# Fitting a minibinder to the helical surface of CbpM

The chosen site on the chaperone modulatory protein CbpM, from Rhodospirillales, poses a mixed chemical problem. Its helices display greasy leucines and methionines among arginines and acidic residues. A binder has to cover the nonpolar patches while leaving the neighboring charges with either a partner or access to water.

Target sequence: MIRIMEFAARCGVAAGDVDIWVERRWLLPLRDETGPSFSETDLARARLIVELERDLGIDPEAMPVVLSLLDQVHGLRRRMRLLTEALMELPEPHRTALCRRLLEADPDNGGDSGGDRA

Starting minibinder, 71 residues: MKPLTRNEELRVILILQGGIPVSIVKKMSDEDVEKLAEGYMAIDSIEDEAEAAYEYFKLWDFWREIIRRAA

A model of the two together, with the target as the first chain:
């Protein structure tokens, strides 16, 4: 846990920027009698905020939506990973047959590849 | 039935875990498939939610480029 001045320095921003992020609830640091204290999780979130502002120009009104969507996408991907791992552990020939159907027989795939059916 | 190659397994991973359309995954080079799949697998090992979101964001630009080239 570190205090706001060290936290801001490690993120490459002014302490005033960090105050704004906390006020906007983009960061949720712990608080005690001396003020906010910041964790490694807060550092990772702050670096994401800096990257989104600097590289993509995400404005303050959009930032909470983007952060929420990224968190939701990550959660969905973790659940899909569990399902994918179960699929990859199926005994043969079921695993290969299912994977082939996903790769070859998708009716949404451009429509005209059917001429190469054997 | 032919056995899957490793690259074909990675393409399935991109479809299911990456949510990438099958039409795009079929057009991707083997090299790009490997790079993107490696990126997703690295994110899957990250337990800190904020760090995982940061790495997923960085992959977004790479994924966008692959879609542009395959289109």
């Amino acid at each position: 846990m570190i205090r706001i001045m060290e936290f801001a320095a490690r993120c490459g921003v002014a302490a005033g920027d960090v105050d704004i992020w906390v006020e906007r609830r983009w960061l949720l640091p712990l608080r005690d009698e001396t003020g906010p204290s910041f964790s490694e999780t807060d550092l990772a979130r702050a670096r994401l905020i800096v990257e989104l502002e600097r590289d993509l120009g995400i404005d303050p009104e959009a930032m909470p939506v983007v952060l929420s969507l990224l968190d939701q996408v990550h959660g969905l991907r973790r659940r899909m990973r569990l399902l994918t791992e179960a699929l990859m552990e199926l005994p043969e020939p079921h695993r290969t047959a299912l994977c082939r159907r996903l790769l070859e027989a998708d009716p949404d795939n451009g429509g005209d590849s059917g001429g190469d059916r054997a | 039935m032919k056995p899957l190659t490793r690259n074909e397994e990675l393409r399935v991973i991109l479809i299911l875990q990456g949510g990438i359309p099958v039409s795009i995954v079929k057009k991707m080079s083997d090299e790009d498939v490997e790079k993107l799949a490696e990126g997703y697998m690295a994110i899957d090992s990250i337990e800190d939610e904020a760090e995982a979101a940061y790495e997923y964001f960085k992959l977004w630009d790479f994924w966008r480029e692959i879609i542009r080239r395959a289109a």

All structures and binding effects described here were computed, not measured.

In the starting model, binder helix 1 lay against the target's Met80, Thr84, Met88 and Leu103, while helix 4 met its Leu48, Leu52 and Leu56. Every substitution below was made in the binder, and each variant was compared with the parent sequence, the best design up to that point.

## p.Leu16Phe + p.Lys26Glu + p.Ala50Met

Making p.Leu16Phe + p.Lys26Glu + p.Ala50Met lowered predicted binding, and the starting design remained the parent sequence.

Leu16 in helix 1 had rested against target Met80, Thr84 and Leu102. Lys26 in helix 2 had grazed target Leu103 and Glu104, and Ala50 in helix 4 had touched target Ala44 and Arg45. The variant could not be placed reliably, so its contacts were unknown. Crowding by the larger side chains and repulsion from target Glu104 were both possible.

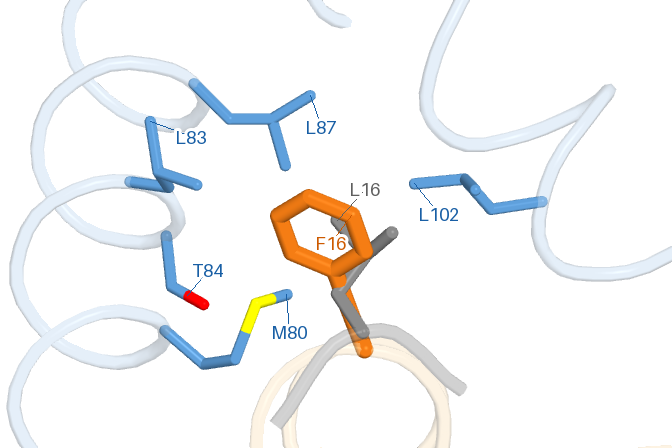
The p.Leu16Phe site near target Met80, Thr84 and Leu102, with the old side chain gray, the new one orange and target residues blue. These views use one predicted model apiece and draw its polar contacts as dashes; the text counts only contacts that most of the models share.

## p.Leu16Phe + p.Asp48Glu + p.Glu49Gln

The modelled grip of the p.Leu16Phe + p.Asp48Glu + p.Glu49Gln variant loosened sharply, and it was discarded.

Binder Asp48, in the loop before helix 4, had hydrogen-bonded to target Thr41, while Glu49 had only brushed target His74. The substitutions lengthened one acid, neutralized the other and again put a ring at position 16. No trustworthy complex emerged to show which mattered.

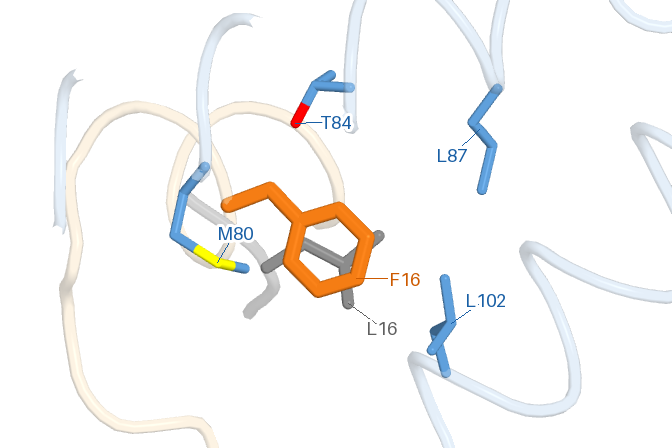
The p.Leu16Phe substitution beside target Met80, Thr84, Leu87 and Leu102.

## p.Lys26Arg + p.Ile46Leu + p.Ala50Ser

With p.Lys26Arg + p.Ile46Leu + p.Ala50Ser in place, the binder appeared to match the parent sequence in predicted binding, so the parent was kept.

Arg26 gained a hydrogen bond to the backbone of target Leu103, and loop position 46 made no lasting contact with either side chain. Ser50 touched target Thr41 in place of Ala44 and Arg45. Binder Tyr54 traded target Glu51 for Arg47, and binder Tyr56 lost target Val73. Gains and losses may have cancelled.

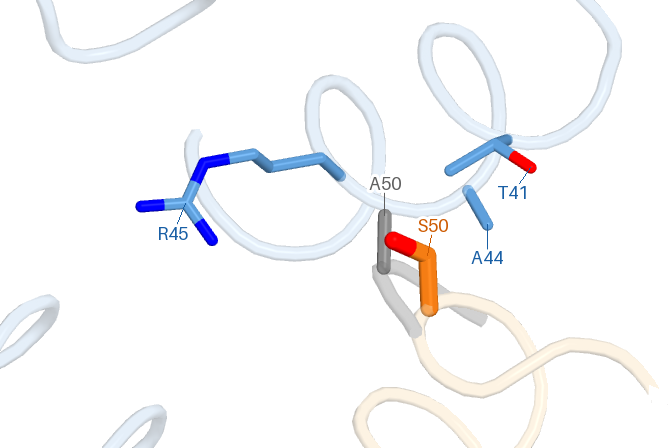
The p.Ala50Ser substitution near target Thr41, Ala44 and Arg45.

## p.Pro3Trp + p.Leu4Ile + p.Glu9Trp

The combination p.Pro3Trp + p.Leu4Ile + p.Glu9Trp was expected to leave affinity intact and was not carried forward.

In the N-terminal loop, Trp3 kept the backbone hydrogen bond to target Arg100 and reached Glu92 and Pro93. Ile4 stayed against target Cys99 and made a backbone hydrogen bond to Thr96. In helix 1, Trp9 exchanged a salt bridge with target Arg95 for contact with Thr84, Leu87, Met88 and Cys99. Binder Ile15 and Val22 gained target Leu103, but Met1, Val12 and Ala50 each lost contacts. The extra nonpolar coverage may only have repaid what was surrendered.

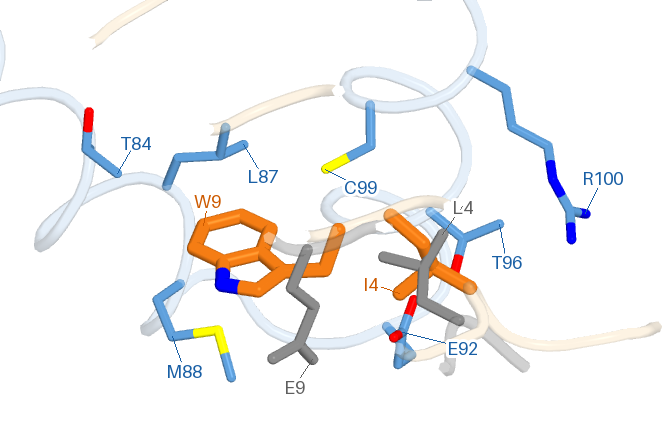
The p.Leu4Ile and p.Glu9Trp substitutions among target Thr84, Leu87, Met88, Thr96 and Cys99.

## p.Glu9Phe + p.Leu16Phe + p.Tyr54Trp

Introduced into the parent sequence, p.Glu9Phe + p.Leu16Phe + p.Tyr54Trp produced a predicted loss in binding and was set aside.

Phe9 could not reproduce the salt bridge to target Arg95, and Trp54 enlarged a ring that had lain against target Leu48 and Glu51. The binding geometry was again unresolved. Every variant containing Phe16 had now behaved this way, suggesting that its rigid ring fitted poorly where leucine had sat, although it was never tested alone.

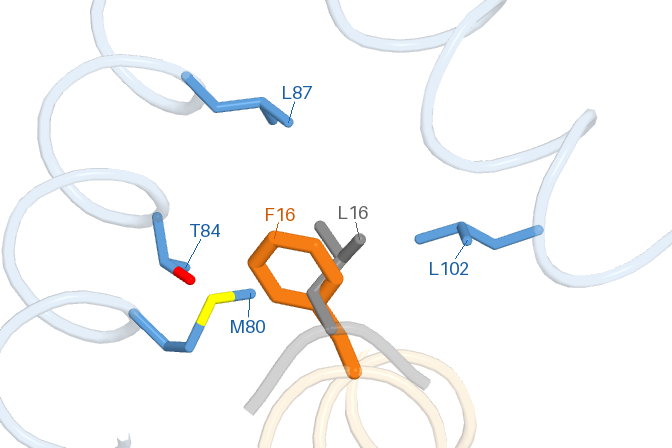
The p.Leu16Phe site with target Met80, Thr84, Leu87 and Leu102.

## p.Ala53Gln

Scoring p.Ala53Gln suggested much better binding, and this variant became the parent sequence.

Ala53, in helix 4, had scarcely reached target Leu70. Glutamine extended far enough to hydrogen-bond with target Arg45, Asp71 and the Leu70 backbone, while lying against Leu48 and His74. Its amide can both donate and accept hydrogen bonds, which probably suited a spot bordered by opposite charges. Binder Tyr54 also gained target Arg47. The predicted gain came despite binder Asp44 losing its salt bridge to target Arg77 and binder Ala50 losing target Ala44.

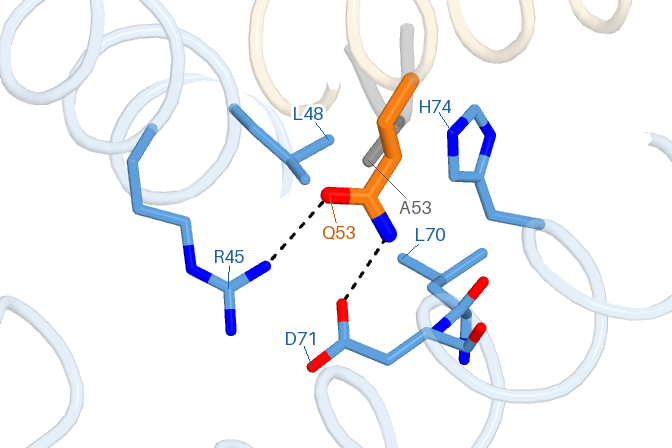
The p.Ala53Gln substitution among target Arg45, Leu48, Leu70, Asp71 and His74.

## p.Asp44Glu

When p.Asp44Glu was made, predicted binding stayed put, and aspartate was retained.

Asp44, in helix 3, had formed a salt bridge with target Arg81. The longer glutamate still touched that arginine but no longer made the ion pair. Meanwhile, binder Gln17 gained hydrogen bonds to target Thr84 and the Met80 backbone, perhaps compensating.

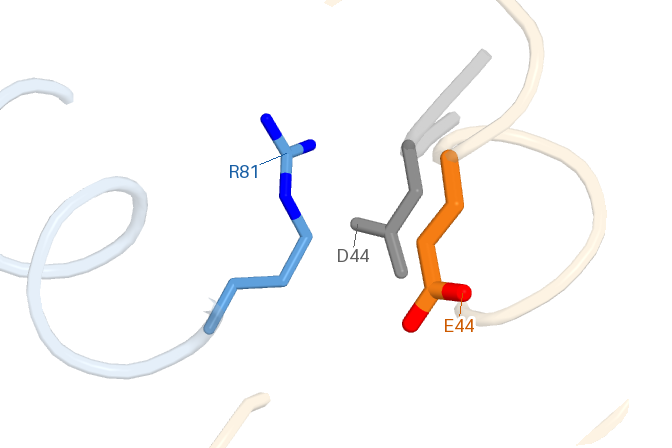
The p.Asp44Glu substitution beside target Arg81.

## p.Lys2Glu

The computed grip of the p.Lys2Glu variant neither tightened nor loosened, so Lys2 stayed.

This loop residue hydrogen-bonded to target Arg100 through its backbone both before and after. An acid near an arginine can look attractive, but no salt bridge formed, and a main-chain contact depends little on side-chain charge.

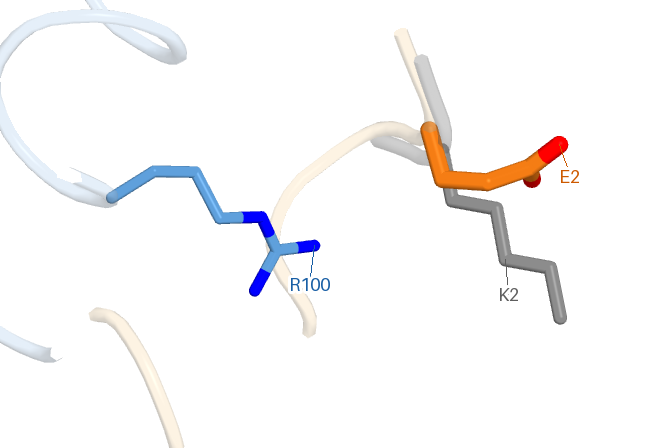
The p.Lys2Glu substitution near target Arg100.

## p.Gln17Ile

With p.Gln17Ile in place, the binder was predicted to outbind the parent sequence, and it took over that role.

In the parent, Gln17 of helix 1 had leaned only on target Arg81. Ile17 nestled among target Arg77, Met80, Arg81 and Thr84, with a backbone hydrogen bond to Arg77. Arginine has a hydrocarbon stem beneath its charged tip, so this patch was probably more welcoming to a branched nonpolar residue than its charge implied. Elsewhere, binder Asp61 came close to the like-charged target Glu51, a possible cost.

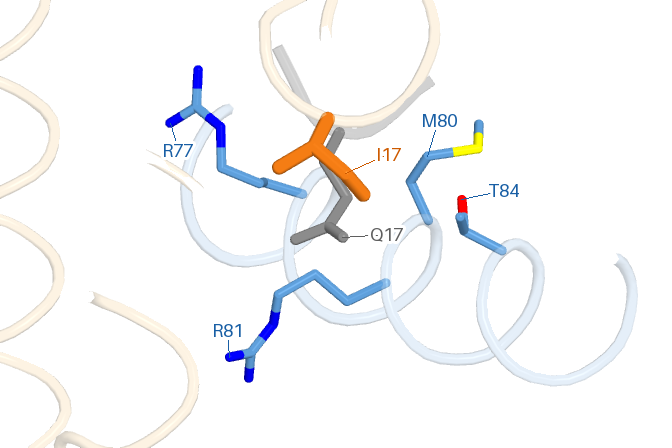
The p.Gln17Ile substitution among target Arg77, Met80, Arg81 and Thr84.

## p.Val22Ala + p.Met41Glu + p.Glu47Asp

The set p.Val22Ala + p.Met41Glu + p.Glu47Asp was expected to preserve affinity without raising it, and was not adopted.

Position 22 in helix 2 only skimmed target Leu102, Leu103 and Ala105, whether valine or alanine. Position 41 in helix 3 and loop position 47 had no persistent partner before or after. Binder Ile17 lost target Thr84, but the substituted sites apparently had little to gain or lose.

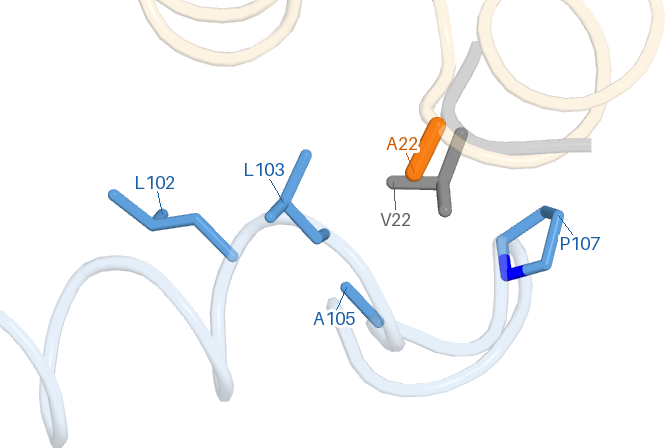
The p.Val22Ala substitution near target Leu102, Leu103 and Ala105.

## p.Asp44Glu in the Ile17 background

Introduced into the parent sequence that now carried Ile17, p.Asp44Glu produced no net change in predicted binding and was again left out.

The salt bridge to target Arg81 once more gave way to simple contact. No compensating bonds appeared this time, suggesting that the ion pair was dispensable.

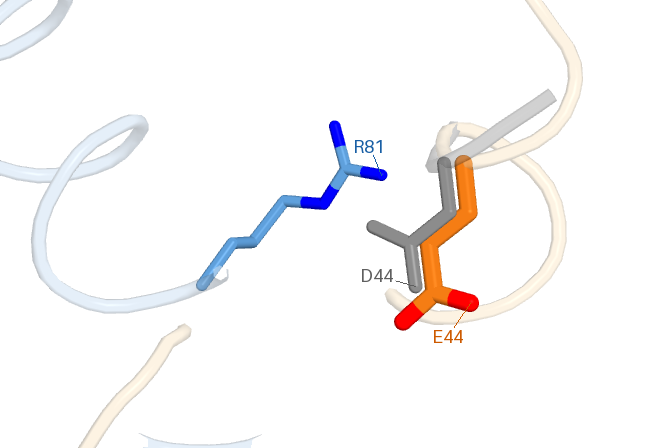
The p.Asp44Glu substitution next to target Arg81.

## p.Asp44Tyr

Scoring p.Asp44Tyr suggested poorer binding, and the parent sequence stood.

Tyrosine gave up the salt bridge but lay against target His74 and Arg77, with a hydrogen bond to Arg77 and a backbone hydrogen bond to Arg81. Binder Glu49 lost its backbone hydrogen bond to target His74. Since glutamate had shed the same salt bridge harmlessly, the likelier causes were the ring's bulk or the removal of negative charge beside the target's arginines.

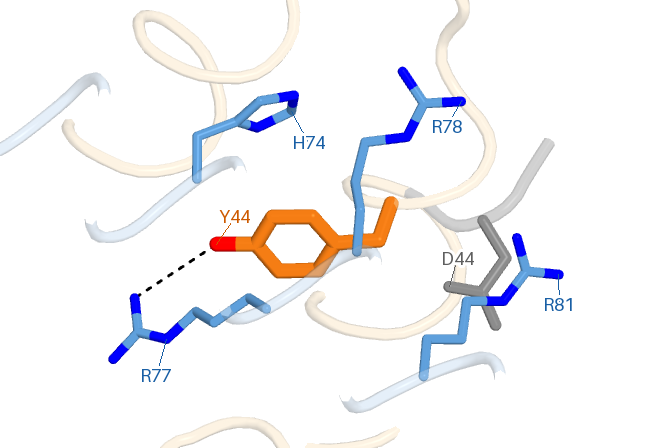
The p.Asp44Tyr substitution near target His74, Arg77, Arg78 and Arg81.

## p.Lys26Arg + p.Asp44Glu + p.Glu51Lys

Making p.Lys26Arg + p.Asp44Glu + p.Glu51Lys left predicted binding where it was, and none of these was retained.

Arg26 merely grazed target Leu103, Glu104 and Ala105. Glu44 replaced the salt bridge to target Arg81 with side-chain contact and a backbone hydrogen bond. Binder position 51, in helix 4, hardly met target Ala44 with either charge. Binder Trp60 gained contact with target Leu56, without evident benefit.

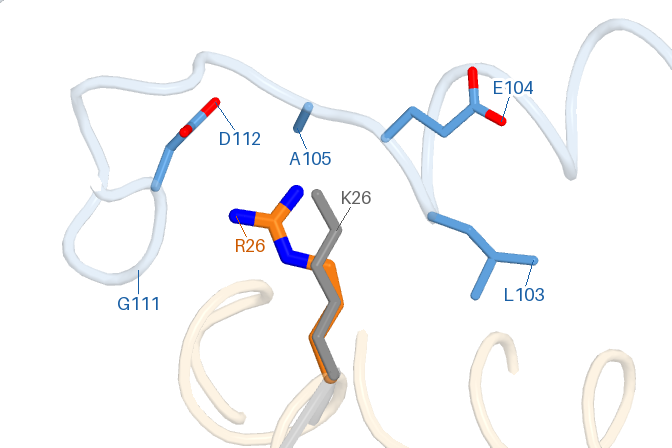
The p.Lys26Arg substitution near target Leu103, Glu104 and Ala105.

## p.Lys26Arg + p.Met41Glu + p.Asp44Glu

The modelled grip of the p.Lys26Arg + p.Met41Glu + p.Asp44Glu variant held steady, so the parent sequence was unchanged.

Arg26 hydrogen-bonded to the backbone of target Leu103, Glu41 found no stable partner, and Glu44 touched target Arg81 without a salt bridge. Binder Ile17 lost target Thr84. As before, linking Arg26 to Leu103 brought no net advantage.

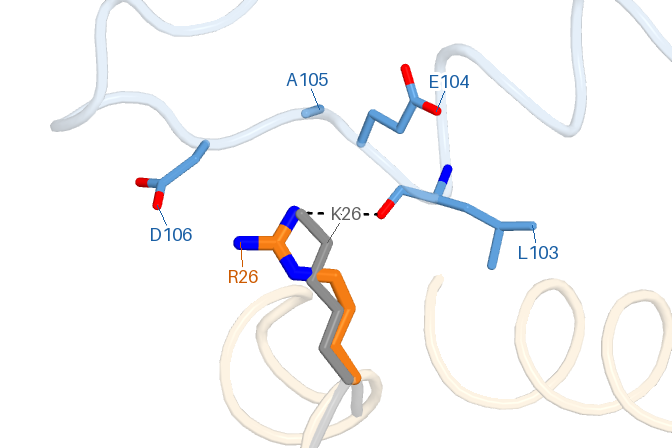
The p.Lys26Arg substitution beside target Leu103, Glu104, Ala105 and Asp106.

## p.Ile17Val

With p.Ile17Val in place, the binder was predicted to equal the parent sequence, and isoleucine was kept.

The shorter valine lost target Met80 but still touched Arg77, Arg81 and Thr84 and preserved the backbone hydrogen bond to Arg77. Branched nonpolar character therefore seemed more important here than reaching the methionine.

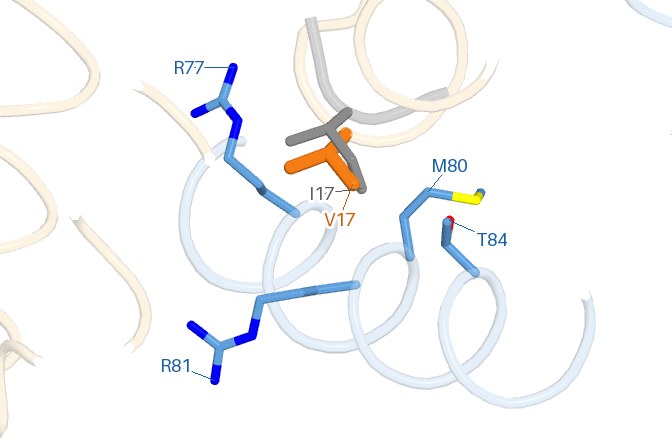
The p.Ile17Val substitution among target Arg77, Met80, Arg81 and Thr84.

## p.Glu8Asp + p.Val22Ala + p.Lys26Arg

Together, p.Glu8Asp + p.Val22Ala + p.Lys26Arg were expected to raise affinity, and the variant became the parent sequence.

Asp8, in helix 1, kept the salt bridge to target Arg100 and the contact with Leu103. The previously marginal helix 2 now engaged the loop beyond that target helix. Ala22 touched target Ala105 and made a backbone hydrogen bond to Asp106, while Arg26 hydrogen-bonded to the backbones of Leu103, Ala105 and Asp106. Binder Arg11 gained target Leu103 and Ser23 gained target Asp106, although Ile17 lost target Thr84.

A smaller residue at 22 may have let the loop approach arginine's hydrogen-bond donors. However, Ala22 and Arg26 had each appeared in neutral variants, and Asp8 was never tested alone, so the credit belonged to the combination.

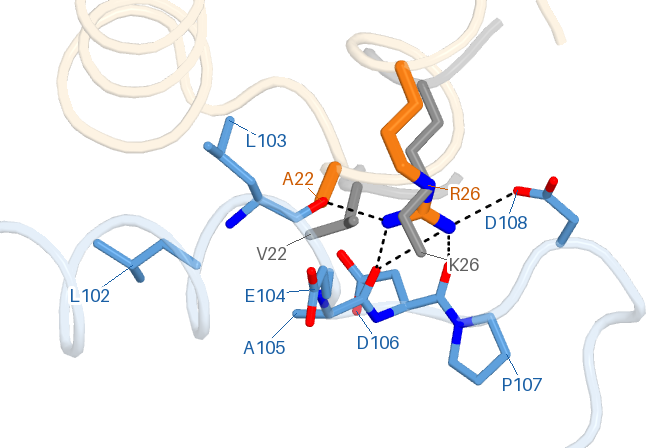
The p.Val22Ala and p.Lys26Arg substitutions beside target Leu103, Ala105 and Asp106.

## The resulting design

The best design overall carried p.Glu8Asp + p.Gln17Ile + p.Val22Ala + p.Lys26Arg + p.Ala53Gln. It was predicted to bind far better than the starting design, with a confidently modelled interface.

Final sequence: MKPLTRNDELRVILILIGGIPASIVRKMSDEDVEKLAEGYMAIDSIEDEAEAQYEYFKLWDFWREIIRRAA

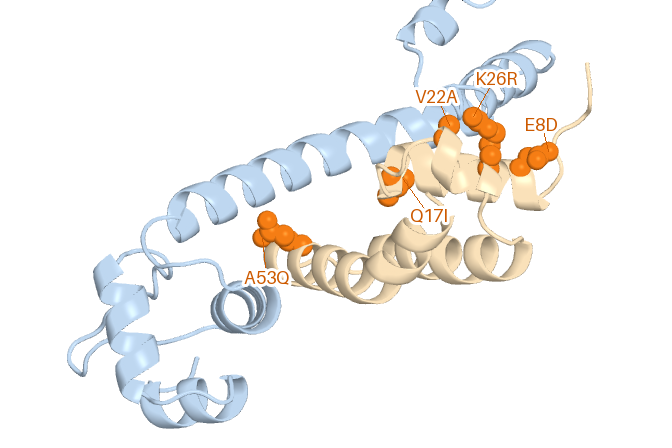
The whole final complex, with the target pale blue, the binder pale orange and side chains that differ from the start as orange spheres.

## What CbpM asks of a binder

The predictions favored, above all, glutamine at binder position 53, linking target Arg45, Asp71 and the Leu70 backbone. At position 17 they favored a branched nonpolar residue, isoleucine or valine, against target Arg77 and Arg81. Asp8, Ala22 and Arg26 were favored as a set, with helix 2 engaging the target from Leu103 to Asp106.

Nonpolar contacts carried much of the remaining modelled interface. Binder Leu4, Val12, Ile15 and Leu16 covered target Met80, Met88, Cys99, Leu102 and Leu103, while Tyr54 and Phe57 covered target Leu48, Leu52 and Leu56. Binder acids at 8, 9, 44 and 49 paired with target Arg100, Arg95, Arg81 and Arg78, respectively, though the bridges from 9 and 44 appeared replaceable.

The predictions argued against tyrosine at 44, where either acid served, and, less directly, against phenylalanine at 16. Variants with altered charge at 2, 41 or 51 offered no computed advantage. Binder Asp61 remained close to target Glu51 and Asp55, a possible repulsion that was never tested.